Engineer: A single tyrosine sits on a loop in this otherwise largely hydrophobic site on a Frankia aminotransferase.

The target is: MARAVYDVVIRGGAECRPPTGGFYVYPDFEPLRETLAGKSVVGGESLQRHLLDNCGIAVLAGVHFGDAARALRFRTATSILYGATRAEQQAALDAPDPLAVGHVRAALDAIEAGFAELAGP

The starting minibinder is: QPPVFLFVVKSIDDFIEKLEDQMEIYKKKYEKEIKEIEKLLDTKDPDDVLKAMMFLYDVSMKYENQ

Co-folded model of the target and the binder:
């Protein structure tokens, strides 16, 4: 799961350390700073709000975890991608290939589309 | 480590619903904190809902550290 989100992040043009284990991914959109400034995204708070308003992605920006206000990164746990409900989460955890589960694929596709919007015009 | 939230949401109402589902984990032990989060969610203002998510993260930190 974390590797799949990492790959989506990298395809979206952000920097991210490869996952070493667990469920955490730390995307950094600094490489896109000029593009994002054109969208009025200049720091963590504006990144967080833009993702919610325009991309359907809700995250907590890194400023809430001690980053500078201008940092264009957020911390995320990828465990919620197993499902929106506990039943969906359990079904994905029990599946032989969680990445083949319909709601997991739908969530990954939505995240990739949102990150592509950030990188685009 | 405590969860750091990411949600894929279709609307502010969908976002609120997903947060409320996660809040059920904590209602029994953190009733006061959860009621305050519910007040923020009742506004349906994206800024308040994002603040509610931040406070829910804080509650999850307390819960995981027991």
């Amino acid at each position: 799961m974390a590797r799949a989100v990492y790959d989506v992040v990298i395809r979206g043009g952000a920097e991210c350390r490869p996952p070493t284990g667990g469920f955490y991914v730390y995307p950094d959109f600094e490489p896109l700073r000029e593009t994002l400034a054109g969208k009025s995204v200049v720091g963590g708070e504006s990144l967080q709000r833009h993702l919610l308003d325009n991309c359907g992605i809700a995250v907590l920006a890194g400023v809430h975890f001690g980053d500078a206000a201008r940092a264009l990164r957020f911390r995320t746990a990828t465990s919620i991608l197993y499902g929106a409900t506990r039943a969906e989460q359990q079904a994905a955890l029990d599946a032989p290939d969680p990445l083949a589960v319909g709601h997991v694929r739908a969530a990954l596709d939505a995240i990739e589309a949102g990150f592509a919007e950030l990188a685009g015009p | 480590q405590p969860p750091v939230f990411l949600f894929v949401v279709k609307s502010i109402d969908d976002f609120i619903e997903k947060l409320e589902d996660q809040m059920e984990i904590y209602k029994k032990k953190y009733e006061k904190e959860i009621k305050e989060i519910e007040k923020l969610l009742d506004t349906k203002d994206p800024d308040d809902v994002l603040k509610a998510m931040m406070f829910l993260y804080d509650v999850s930190m307390k819960y995981e550290n027991q």

How do they meet?

Analyst: The binder's N-terminal stretch hydrogen-bonds to the target's backbone, with its tip at that tyrosine, Tyr24. Its first and third helices cover neighbouring surface. Every structure and outcome here is computed, and nothing is measured.

Engineer: Binder Pro46 rests against target Arg49. In which direction does P46L push predicted binding?

Analyst: Downward. Leucine meets target Leu52 instead, and binder Met53 loses target Ala58 and Val59, suggesting the third helix shifts.

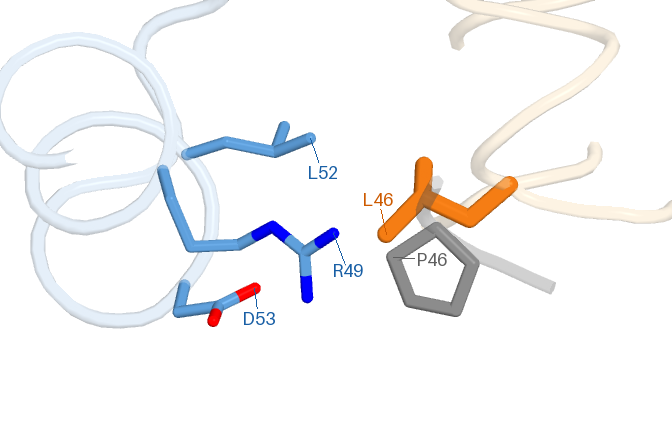
P46L near target Arg49 and Leu52, with the old side chain gray, the new orange and the target blue. Each close-up shows one of several predicted models, with close polar atoms joined by dashes; the text goes by what most predictions agree on, which may be fewer bonds.

Engineer: Binder Gln1 touches target Tyr24, Val8 meets Ala107, Ala110 and Ile111, Ile25 meets Arg86, and Asp47 pairs with Arg49. Does Q1G+V8T+I25K+D47S reduce the modelled hold?

Analyst: Yes, and no reliable pose emerges. Losing a salt bridge or putting lysine beside arginine could contribute.

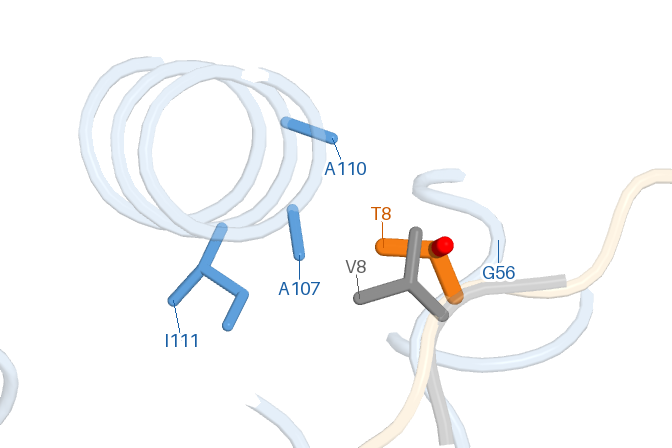
V8T near target Ala107, Ala110 and Ile111.

Engineer: Binder Gln1's backbone hydrogen-bonds to target Tyr24. Tell me whether Q1N affects predicted binding.

Analyst: It doesn't appear to. Asparagine keeps no lasting contact, so that attachment looks dispensable.

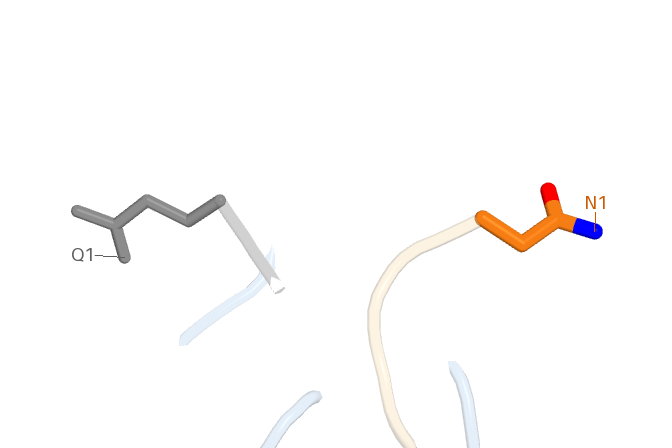
Q1N, with the old binder overlaid on the new pose and no target residue close enough to draw.

Engineer: Binder Phe5 only brushes the target around Ala58 and Thr76, as Asp21 does around Arg86. Does F5G+D21Y hold more tightly in the model?

Analyst: Seemingly not; its grip stays similar. Tyr21 lies along target Ala84 to Arg86 and bonds to Arg86's backbone, while Gly5 contributes little. A gain and a loss might cancel.

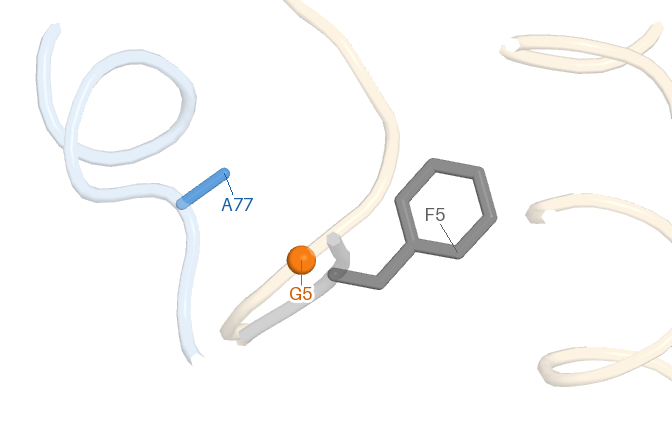
F5G near target Ala77.

Engineer: Binder Leu6 nestles among target Val59, Thr76, Ile80 and Ile111. Val9 bonds to Gly56, Asp21 grazes Arg86, and Tyr57 covers Leu60 and Phe65. Where does L6N+V9Q+D21S+Y57M push predicted binding?

Analyst: Sharply downward, with no dependable pose. Polar asparagine in a greasy pocket is one suspect among several.

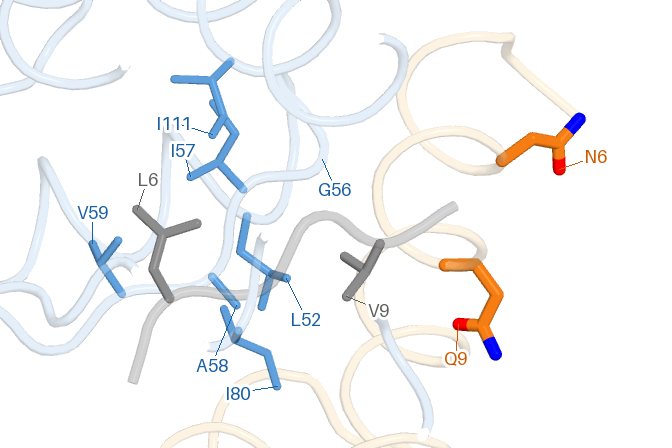
L6N and V9Q overlaid on the earlier pose, near target Gly56, Val59 and Ile111.

Engineer: Binder Ile25 leans on target Arg86. Does I25E reduce the computed hold?

Analyst: No, it is about the same. Glutamate forms a salt bridge with Arg86, perhaps only repaying the cost of shedding water.

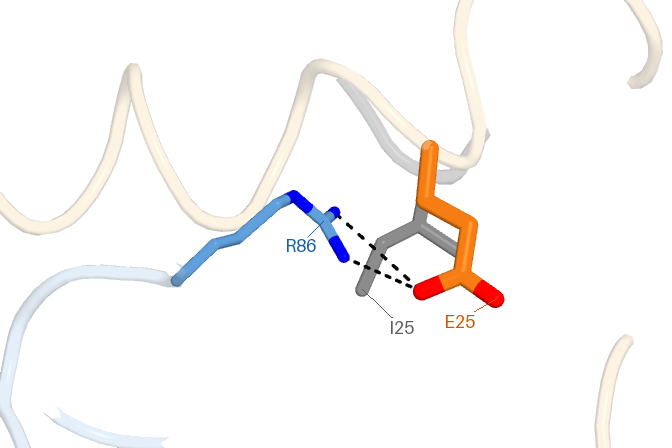
I25E beside target Arg86.

Engineer: Binder Gln1 touches target Tyr24, Leu6 fills its pocket, Phe15 covers Leu52 and Ala58, and Met53 spans Ala58 to Leu60. Tell me whether Q1K+L6F+F15I+M53I affects predicted binding.

Analyst: It seems to: binding weakens greatly, and the pose is uncertain. These swaps stay hydrophobic at the main contacts, so shape may matter too.

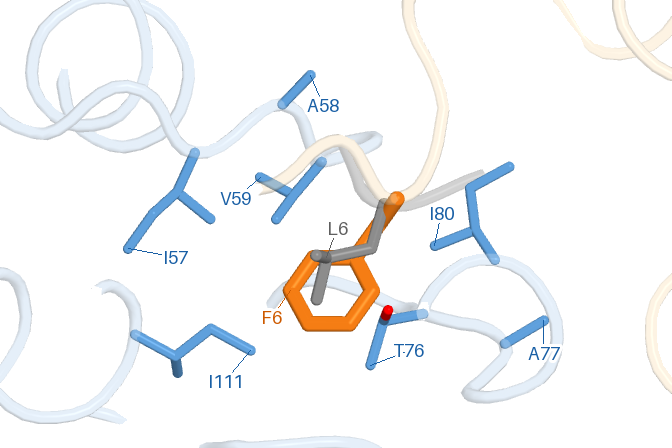
L6F among target Val59, Thr76, Ile80 and Ile111.

Engineer: Take binder Leu6 in that pocket and Val9 against target Gly56. Does L6A+V9A hold more tightly?

Analyst: Seemingly not; its predicted grip loosens drastically, leaving no trustworthy pose. Alanine can still make backbone bonds, which points to lost side-chain bulk at either position or both.

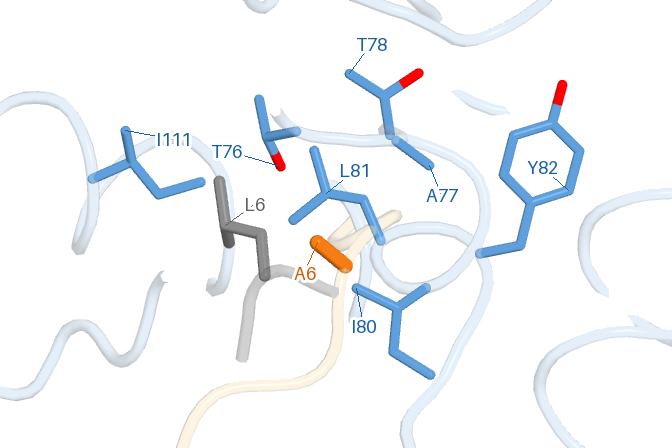
L6A overlaid on the earlier pose, near target Thr76, Ile80 and Ile111.

Engineer: Binder Phe15 sits over target Leu52 and Ala58. Which way does F15Y push modelled binding?

Analyst: Far downward, without a convincing pose. The only addition is a hydroxyl, which probably finds neither room nor a partner on this nonpolar patch.

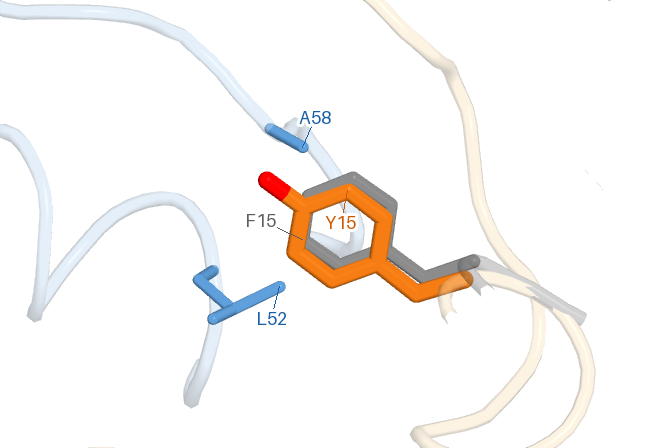
F15Y beside target Leu52 and Ala58.

Engineer: Binder Met54 touches target His64. Does M54D reduce the predicted hold?

Analyst: No, it barely changes. Aspartate stays against His64 and hydrogen-bonds to it, plausibly replacing what methionine provided.

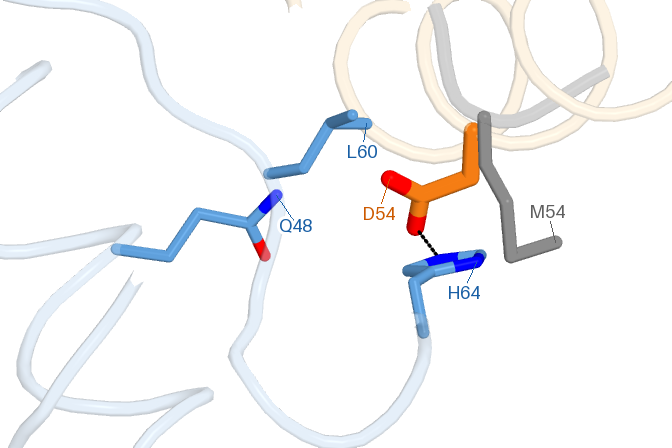
M54D near target Gln48, Leu60 and His64.

Engineer: Starting again from Met54 against target His64, tell me whether M54L affects computed binding.

Analyst: It seems to: binding improves, and this becomes the running best. Leucine keeps His64 and adds target Leu60, so its branch probably buries more hydrophobic surface.

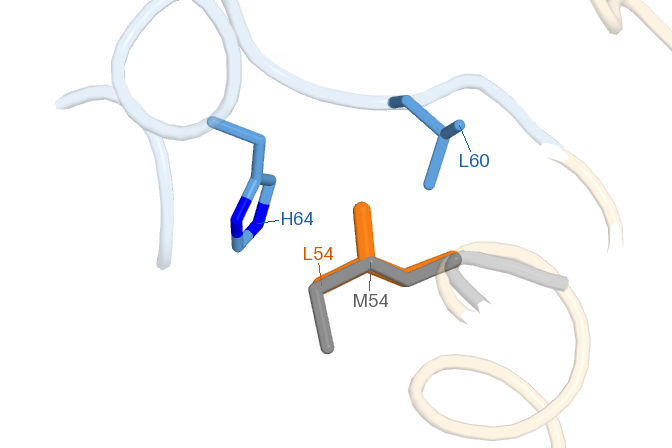
M54L beside target Leu60 and His64.

Engineer: With Leu54 carried forward, binder Phe5 skims the target, Leu6 occupies its pocket, Met53 spans target Ala58 to Leu60, and Tyr57 meets Leu60, Phe65 and Arg75. Does F5V+L6H+M53K+Y57M hold more tightly?

Analyst: Seemingly not; the predicted grip is far looser and the pose unresolved. Histidine and lysine both bring polarity to nonpolar surfaces, a likely cost.

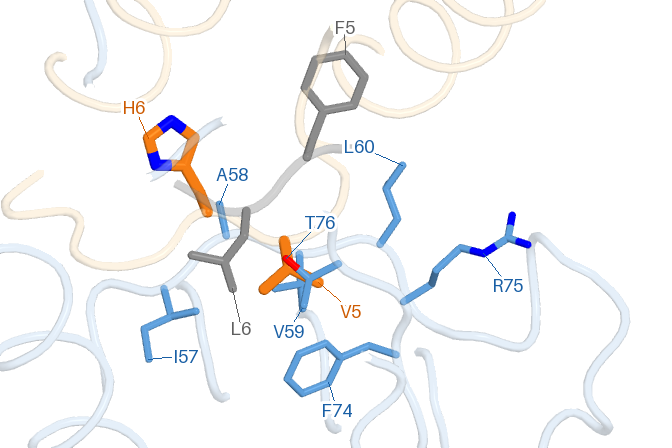
L6H and F5V overlaid on the earlier pose, near target Val59, Leu60 and Thr76.

Engineer: Binder Gln1 now has no stable partner, Val4 grazes target Ile80, Val9 bonds to Gly56, and Lys18 touches Ala84. Where does Q1Y+V4M+V9A+K18F push predicted binding?

Analyst: Steeply downward, with no credible pose. V9A appears in another large loss, but never alone, so its role is unsettled.

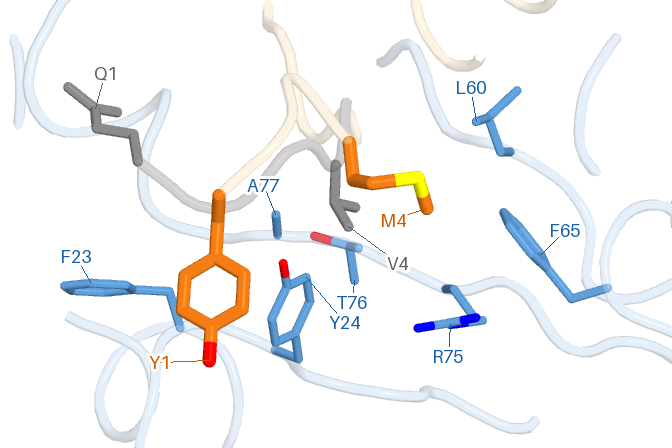
V4M and Q1Y near target Tyr24, Phe65 and Ala77.

Engineer: Binder Gln1 is unattached and Pro3 just reaches target Tyr24. Does Q1N+P3M reduce the modelled hold?

Analyst: No, it becomes firmer, making this the running best. Neither new residue grips the target, but binder Val4 gains backbone bonds to target Thr76 and Ala77, and Phe5 gains Ile80, while a few contacts elsewhere lapse. The stretch may settle differently. Q1N alone was neutral on the starting design, which hints at position 3 without proving it.

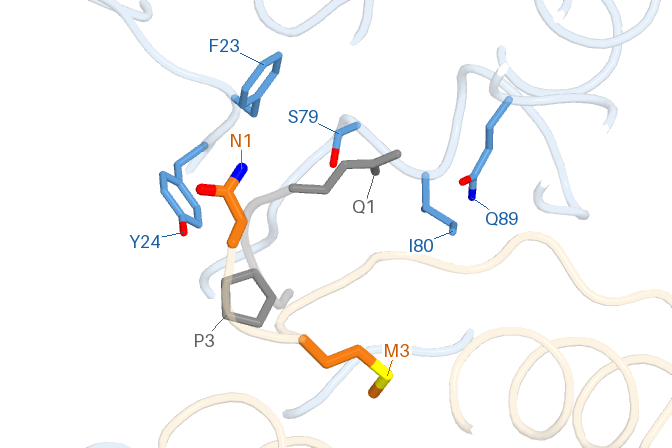
Q1N and P3M near target Phe23, Tyr24 and Ser79.

Engineer: On that design, binder Pro2 brushes target Tyr24, Phe5 meets Ala77 and Ile80, Phe15 covers Leu52 and Ala58, and Pro46 touches Arg49. Tell me whether P2I+F5Y+F15M+P46L affects predicted binding.

Analyst: It seems to: binding weakens severely, and no pose is well supported. Changing Phe15 or Pro46 alone was costly before, so both are suspects.

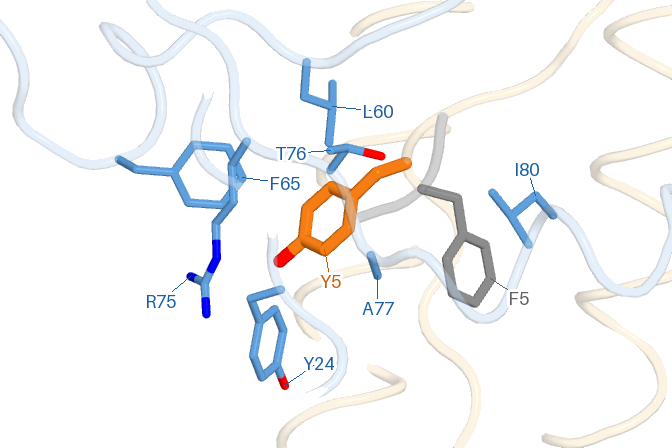
F5Y near target Ala77 and Ile80.

Engineer: Binder Met3 has no steady partner, Val4 meets target Phe65, Thr76 and Ala77, Leu50 touches Arg49 and Leu52, and Tyr57 touches Phe65. Does M3G+V4P+L50F+Y57N hold more tightly?

Analyst: Seemingly yes, by prediction, and it becomes the running best. The backbones of binder Pro2 and Gly3 bond to target Tyr24. Pro4 keeps the Ala77 bond, loses the Thr76 one and adds Leu60. Phe50 adds Gln48, and Asn57 retains Phe65. Glycine's freedom beside proline's rigidity may suit this stretch, but the mutations' shares can't be separated.

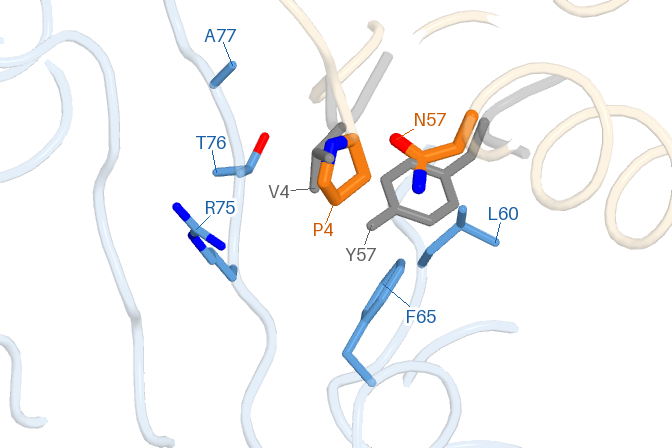
V4P and Y57N near target Leu60, Phe65 and Ala77.

Engineer: Which design comes out best overall?

Analyst: That one, with a confident interface and far better predicted binding than the start. It carries Q1N+P3G+V4P+L50F+M54L+Y57N.

Its sequence is: NPGPFLFVVKSIDDFIEKLEDQMEIYKKKYEKEIKEIEKLLDTKDPDDVFKAMLFLNDVSMKYENQ

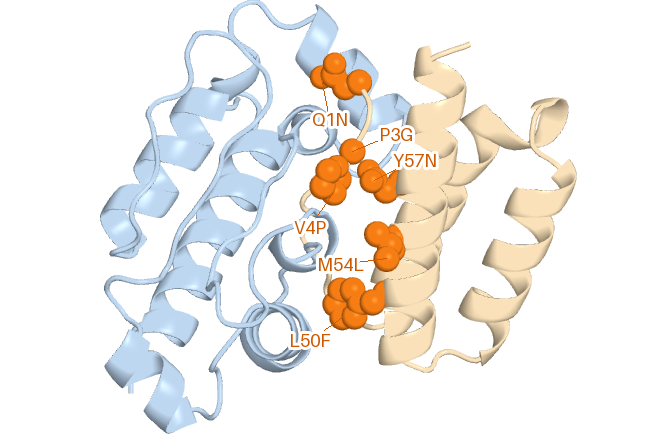
The final complex, with the target pale blue, the binder pale orange and changed side chains as orange spheres.

Engineer: What does this target want from a binder?

Analyst: The predictions favor an extended stretch whose backbone bonds to target Tyr24, Gly56, Ala58, Thr76 and Ala77. Along it, they favor leucine at binder position 6 and valines at 8 and 9, though those were only changed in combination.

On the helices, they favor Phe15 over target Leu52 and Ala58, Pro46 by Arg49, and Leu54 across Leu60, His64 and Phe65. Binder Phe50 and Met53 extend that hydrophobic cover, and Asp47 pairs with target Arg49.

They disfavor a hydroxyl on binder Phe15, leucine at 46, and combinations that shrink, enlarge or add polarity to Leu6. New polar contacts with target Arg86 or His64 bring no predicted gain.